# A helical minibinder on a Rieske domain

The surface covered by this binder was a patch where strands, loops and a helical segment meet on a Rieske domain-containing protein from Gammaproteobacteria. It offered leucines and an exposed tyrosine, interspersed with polar side chains and backbone. Every structure and binding outcome described here was computed, not measured.

Target sequence: MAYQVLEKLHRLQDGFIQSYRVGTVDVLLVQWQGRLYGFHNHCPHQGAPLHHGAVFDGVIRCPLHGLEYRLEDGEPITGFSGTLKRIDLIYEGATVGVDLSGMPLG

Starting binder, 87 residues: SNNEDYELVYQMLQILIREGPNGEEAIRREIRKLLREKNRSAEEALRIVQRVLEKMRREGDREYVRYLEQLIRVVEEVVREERRRGQ

Predicted starting complex, target first:
């Protein structure tokens, strides 16, 4: 496993949204109700970055057109867009990150 | 697995932090709920927190160690509660 740290756990709190570049992929890290979620930072609708959006009620809202996606599975709330691409998060000690071997690195 | 164990510990710490203002019973209630969702016993959770604590002590992460030490005391009480109910 080729672990790449995204963030230290003590720096996270509910409402946290941040983008991290990993290889050729921008990784969105979100915390809501004590749970962490990882996605490609790319709205399925028109590709807008999501880290400038809003997180509330288990949903992330894209800042471009207001499309909303459920954090638990990335499914669109309206049903008119694609699903957010999930990225599995790896917890290691006091950090959270990703496994580079599972990432599309070009 | 180590990943699932670290995730469980983080989620329990988040309960400790989030529910702290609501008192110890609220913390224990939410930890019991989480453990049920994860199909984990309080005794297993305690062993996991202890292993993570040992690792963090070796790595010198003093802030995380303080949180883990607080968490252990809470999980110990949940273990005692489970033993009383099961016996």
């Amino acid at each position: 496993m080729a672990y790449q740290v995204l963030e230290k756990l003590h720096r996270l709190q509910d409402g946290f949204i941040q983008s991290y570049r990993v290889g050729t992929v921008d990784v969105l890290l979100v915390q809501w109700q004590g749970r962490l979620y990882g996605f490609h930072n790319h709205c399925p609708h028109q590709g807008a970055p999501l880290h400038h959006g809003a997180v509330f009620d288990g949903v992330i809202r894209c800042p471009l057109h207001g499309l909303e996606y459920r954090l638990e599975d990335g499914e669109p709330i309206t049903g008119f867009s694609g699903t957010l691409k999930r990225i599995d998060l790896i917890y290691e000690g006091a950090t959270v990150g990703v496994d580079l071997s599972g990432m599309p690195l070009g | 697995s180590n990943n699932e164990d670290y995730e469980l510990v983080y989620q329990m710490l988040q309960i400790l932090i989030r529910e702290g203002p609501n008192g110890e019973e609220a913390i224990r209630r939410e930890i019991r709920k989480l453990l049920r969702e994860k199909n984990r016993s309080a005794e297993e959770a305690l062993r996991i927190v202890q292993r993570v604590l040992e690792k963090m002590r070796r790595e010198g992460d003093r802030e995380y160690v303080r949180y883990l030490e607080q968490l252990i005391r809470v999980v110990e009480e949940v273990v005692r509660e489970e033993r009383r109910r099961g016996q």

At the start, the binder's first helix laid N3, Y6, E7 and Y10 around the target's Y91, while binder Y10 and Q14 hydrogen-bonded to target Q31. Binder M56, in the third helix, rested on target G93 and A94, and binder Y64, in the fourth, met target L9 and A94. Each candidate was made from the incumbent, the best design so far, and compared with it.

## The first helix beside target Y91

With E7K and Y10H applied, binding was predicted to be enhanced. Binder K7 lay against target Y91, as the glutamate had. The histidine kept the hydrogen bond to target Q31 and the contacts with L9 and Y91, but traded packing on Q31 and L36 for L12. Binder Q14 also settled against target Q31. The charge reversal and the smaller ring came together, so neither could be credited alone. This candidate became the incumbent, giving both chains an H10.

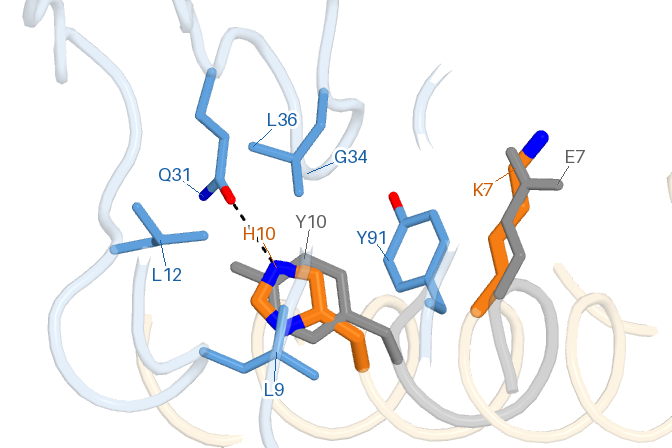
E7K and Y10H, with old side chains in gray, new ones in orange, and target residues including L9, L12, Q31, L36 and Y91 in blue. Dashes in these pictures mark polar contacts in a single prediction; a bond that most other predictions lack is treated as absent in the text.

The N3R substitution was predicted to reduce affinity. Binder N3 had hydrogen-bonded to the backbone of target Y91, whereas arginine lay against target M1 and I90 without that bond. Binder Y67 also gained contact with target H10. A short amide suits a nearby backbone partner, and the new packing apparently did not make up for losing it.

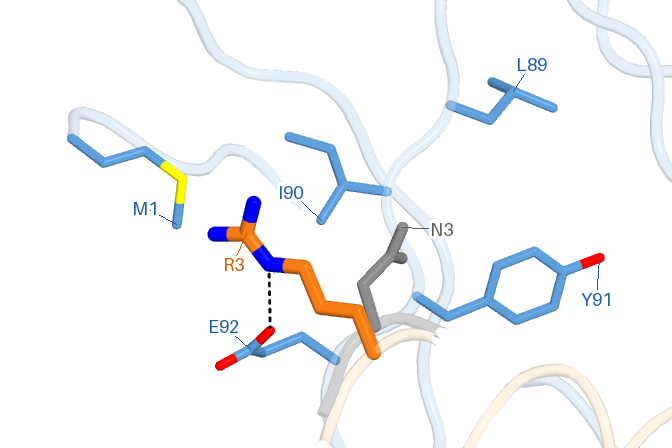
N3R near target M1, I90 and Y91.

## Target H10, Q31 and their surroundings

The predicted effect of E63A on binding was strongly detrimental. In the fourth helix, alanine still touched target H10, as glutamate had, and the binder's own H10 gained contact with target L36. These contacts did not explain the loss, although a carboxylate may be a better neighbor for histidine than a methyl group is.

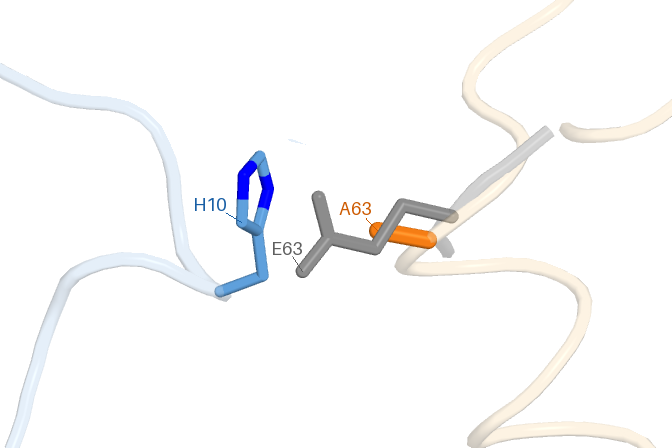
E63A beside target H10.

With Q14L applied, predicted binding fell sharply. Leucine preserved the first helix's packing against target Q31 and G34 but could not hydrogen-bond to Q31, and binder H10 lost touch with target L12. The target's amide probably needed a polar partner here.

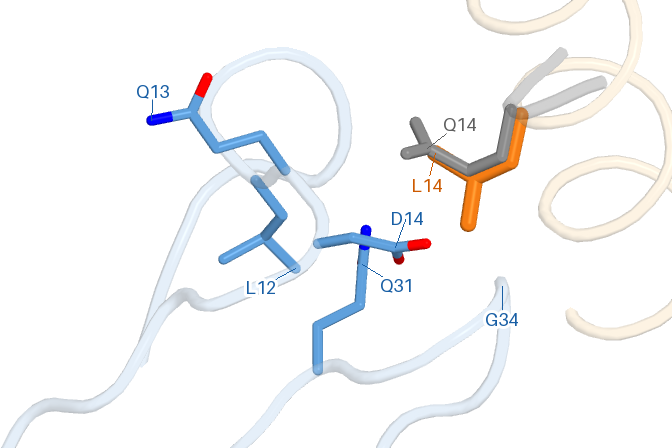
Q14L near target L12, Q31 and G34.

The D61S and E63D substitutions together reduced predicted affinity. Binder S61, in the loop before the fourth helix, only grazed target A94, like the aspartate before it. Binder D63 kept its negative charge but, being a methylene shorter, made no lasting contact with target H10. Lost reach was a plausible cause, though the serine may have contributed.

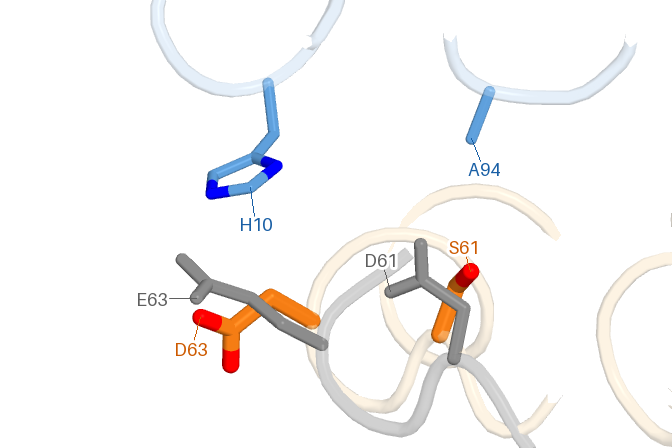
D61S and E63D with target H10 and A94.

The modelled effect of R18F with D61V was strongly detrimental. In the first helix, binder R18 had brushed target D14 and Q33, whereas phenylalanine pressed against D14. Binder V61 only skimmed target H10 and A94, and binder Q14 lost its packing on target Q31. An aromatic ring offers an aspartate little, but the blame could not be divided between the substitutions.

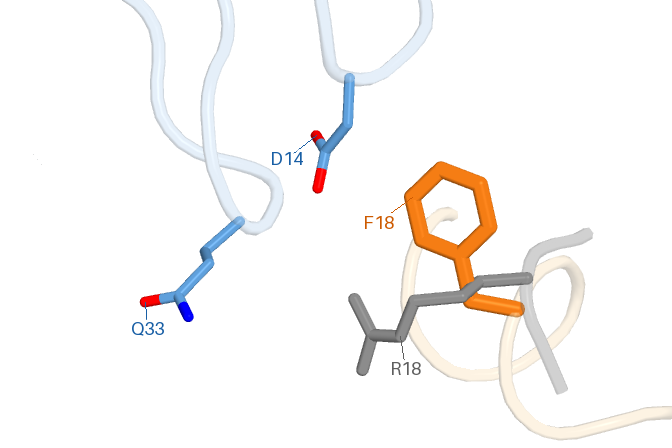
R18F near target D14 and Q33.

## The first helix from target G93 to Q31

With Y6F applied, binding was predicted to be greatly reduced. Binder Y6 had spanned target Y91, E92 and G93, and phenylalanine kept Y91 and G93 but lost E92. Only a hydroxyl had been removed, which suggested that the ring's polar tip mattered, even though no hydrogen bond had been identified for it.

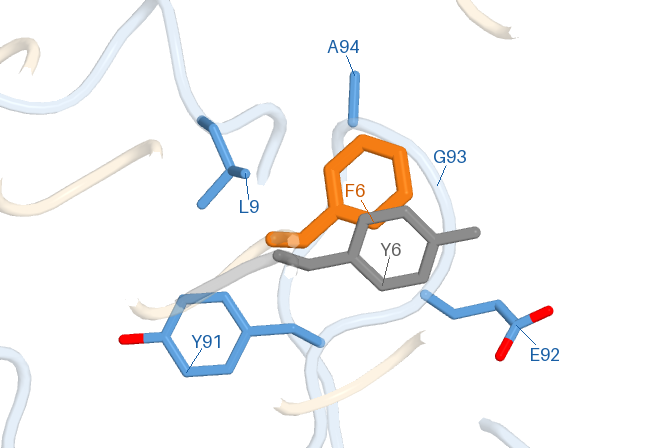
Y6F with target Y91, E92 and G93.

The Y6H and R18L substitutions sharply reduced predicted affinity. The candidate could not be placed reliably on the target, so its contacts were unknown. It had changed both the tyrosine lying along target Y91 to G93 and the arginine near target D14, and either might have been responsible.

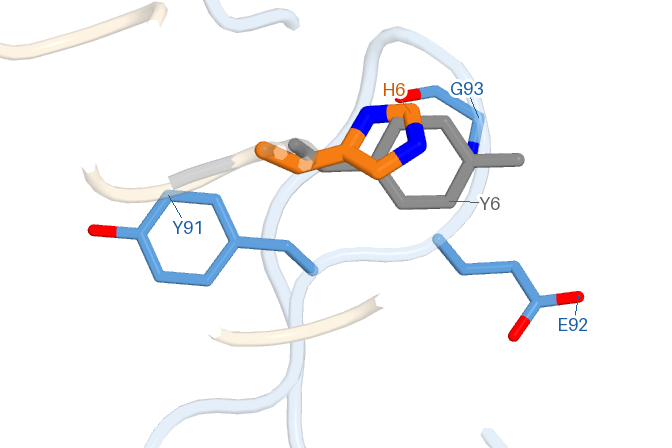
Y6H with target Y91, E92 and G93.

The predicted effect of Q14M was detrimental. Like leucine, methionine lay against target Q31 and G34 without the hydrogen bond to Q31. Its flexibility may explain the smaller penalty, but both hydrophobic replacements pointed to the value of the binder's glutamine amide.

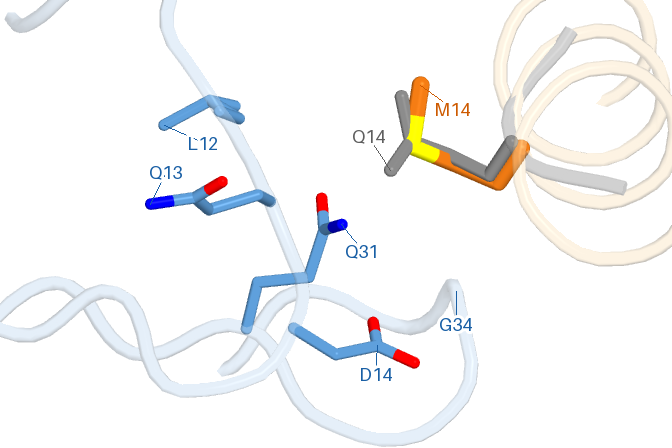
Q14M near target Q31 and G34.

With K7L applied, predicted binding dropped steeply, and no dependable bound arrangement emerged. Binder K7 had rested on target Y91. Lysine can lay its methylenes along a ring while its charged tip stays in water, a combination that branched, nonpolar leucine perhaps could not imitate.

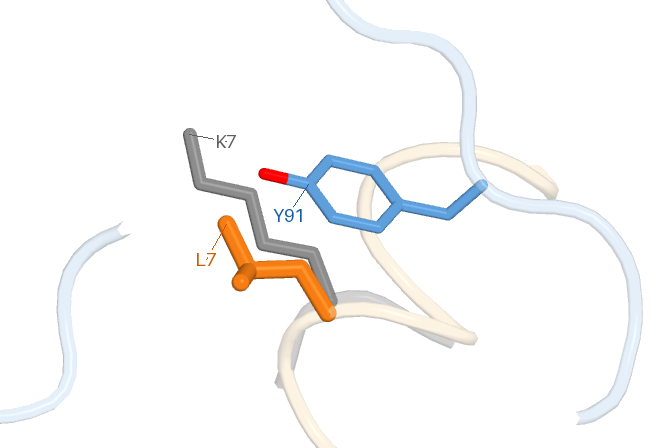
K7L beside target Y91.

The H10N and Y64V substitutions were predicted to reduce affinity greatly, and left the binder's position uncertain. In the incumbent, binder H10 touched target L9, L12 and Y91 and bonded to Q31, while binder Y64 covered target L9 and A94. Replacing both rings with smaller side chains may have stripped the cover from L9, but their separate costs were unknown.

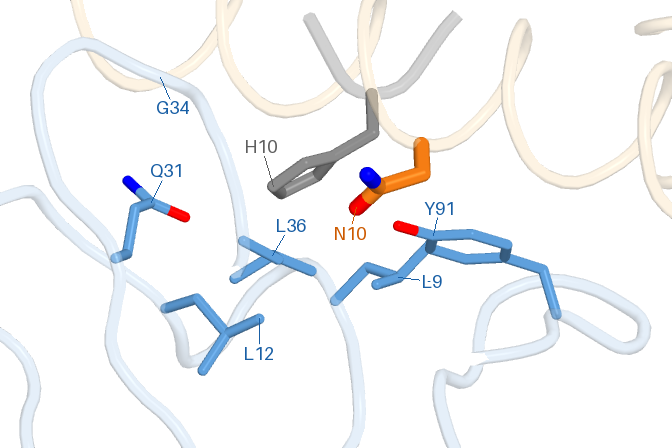
H10N with target residues including L9, L12, Q31 and Y91.

The computed effect of K7F with R18N was strongly detrimental, again without a trustworthy model of the complex. Phenylalanine might in principle stack on target Y91, where the lysine had lain, but nothing showed it doing so. The result echoed K7L, although the loss of binder R18 near target D14 and Q33 confounded the comparison.

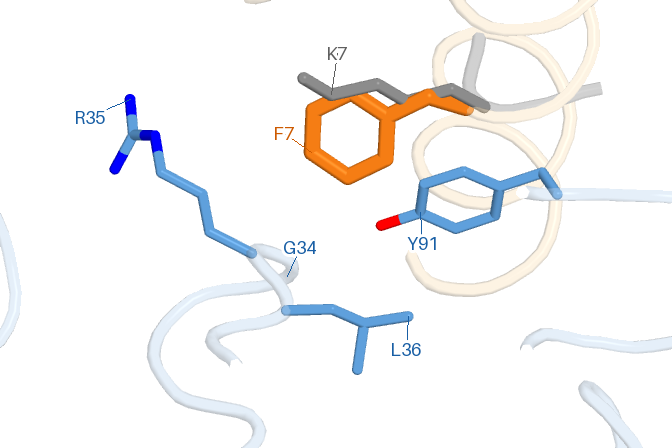
K7F near target R35, L36 and Y91.

With Q14G and Y64F applied, binding was predicted to be much weaker, and the docking was unresolved. Glycine removed the side chain that had bonded to target Q31, and it also tends to destabilize helices. Phenylalanine removed the hydroxyl from the binder ring over target L9 and A94. The other results at position 14 made glycine a suspect without clearing Y64F.

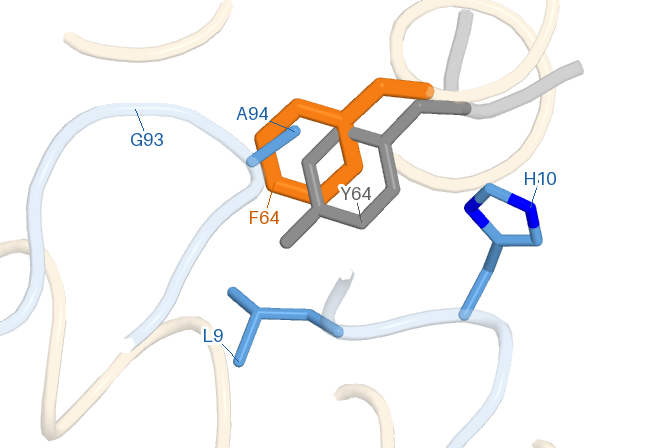
Y64F with target L9, H10, G93 and A94.

The Y6K and D61S substitutions lowered predicted affinity. Binder K6 lay against target Y91 and hydrogen-bonded to its backbone, but gave up the tyrosine's contacts with E92 and G93. Binder S61 stayed at the fringe of target A94. Elsewhere, binder N3 gained a bond to the backbone of target L89, and binder H10 reached target L36. The new bonds apparently did not make up for the tyrosine's broad footprint, though the serine's share was unknown.

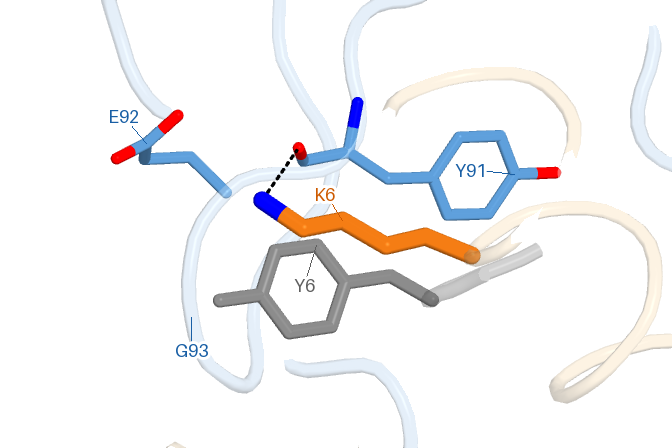
Y6K with target Y91, E92 and G93.

## The rim around target H10 and A94

The predicted effect of E63L was detrimental. Leucine touched target H10 just as glutamate had, so the contacts alone gave no explanation. Taken with the alanine and aspartate candidates, the result suggested that binder position 63 benefited from length and a carboxylate together.

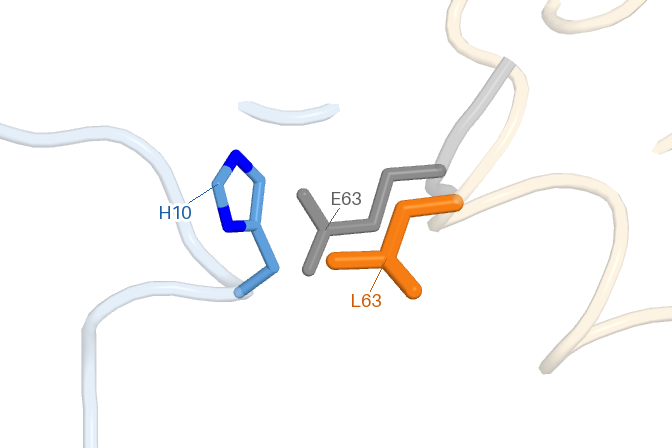
E63L beside target H10.

With D61E applied, binding was predicted to be enhanced. Aspartate had only grazed target A94, whereas glutamate settled against it, and binder Y67 gained contact with target H10. The extra methylene probably let the loop reach the target while keeping its charge. This candidate became the incumbent.

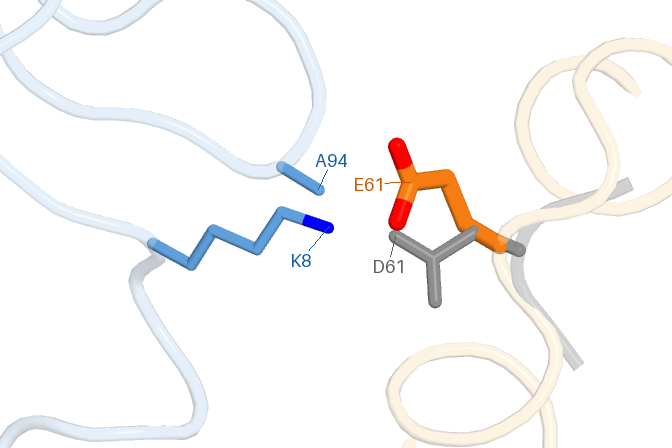
D61E near target K8 and A94.

The R18M and Y67L substitutions were roughly neutral for predicted affinity. Methionine lay against target D14, where arginine had loosely brushed D14, Q33 and G34. In the fourth helix, leucine preserved the tyrosine's contact with target H10. These peripheral positions seemed tolerant, unless opposing effects had cancelled. The incumbent was retained.

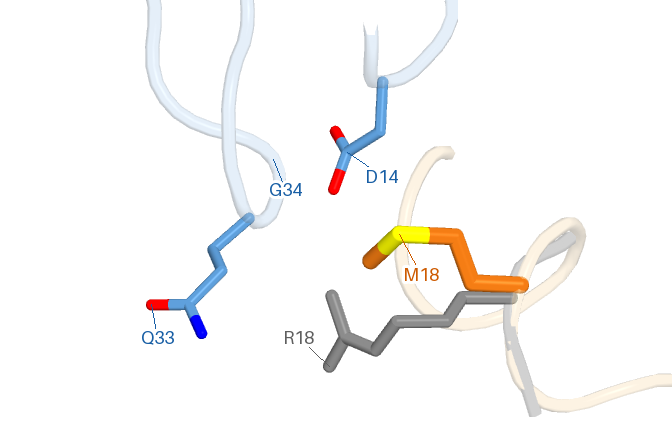
R18M near target D14, Q33 and G34.

## The hollow between target L9 and L36

The predicted effect of the binder substitution H10Y was favorable. Tyrosine kept the hydrogen bond to target Q31 and the contacts with L9 and Y91, while exchanging L12 for packing on Q31 and L36. Binder R18 gained a hydrogen bond to the backbone of target Q33, although binder Q14 stopped packing on target Q31 and binder Y67 left target H10. The larger ring probably filled the site better while still supplying a polar group. This candidate became the incumbent, and its restored tyrosine suggested that E7K had driven the first candidate's gain.

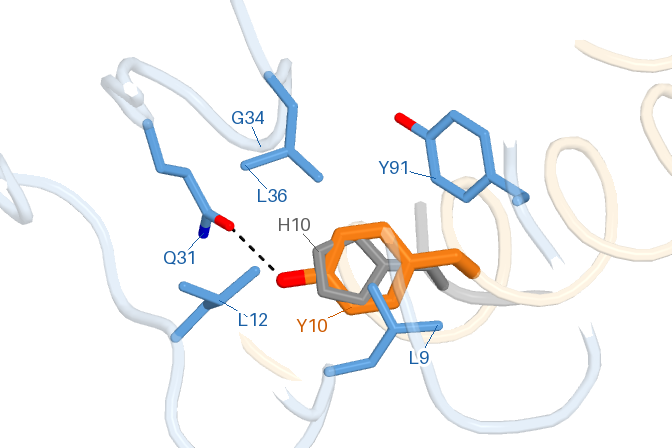
H10Y with target residues including L9, L12, Q31, L36 and Y91.

## What the target wants from a binder

That last incumbent was the best design overall: SNNEDYKLVYQMLQILIREGPNGEEAIRREIRKLLREKNRSAEEALRIVQRVLEKMRREGEREYVRYLEQLIRVVEEVVREERRRGQ

It differed from the start only by E7K and D61E, yet was predicted to bind far better. In its confidently modelled interface, binder E61 also formed a salt bridge with target K8.

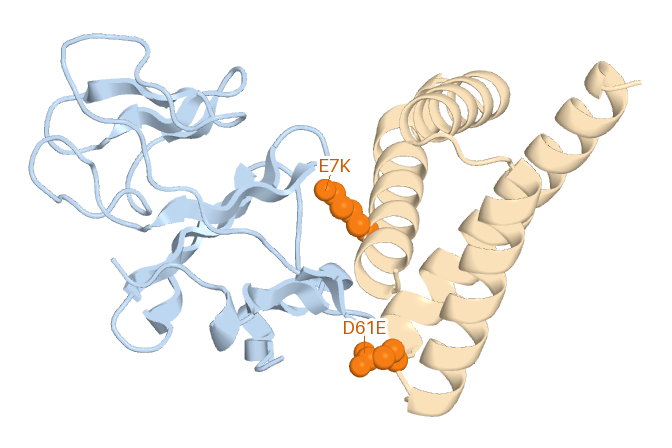
The whole final complex, with the target in pale blue, the binder in pale orange and the side chains that differ from the start as orange spheres.

The predictions favored a first helix that combined packing with well-placed polar groups. That meant asparagine at binder position 3 for the backbone of target Y91, tyrosine at 6 along Y91 to G93, and lysine at 7 against the Y91 ring. It also meant tyrosine at 10 between target L9, L36 and Y91, sharing target Q31 with a glutamine at 14.

At the rim, the predictions favored glutamates at binder positions 61 and 63, long enough to reach target K8 and A94, and target H10, respectively. Binder M56 and Y64 covered the region around target A94, though neither was varied alone, and positions 18 and 67 appeared less demanding. The changes to avoid, by these predictions, were lengthening N3 to arginine, removing the Y6 hydroxyl, and putting purely hydrophobic side chains at binder positions 7, 14 or 63, even where they kept touching the target.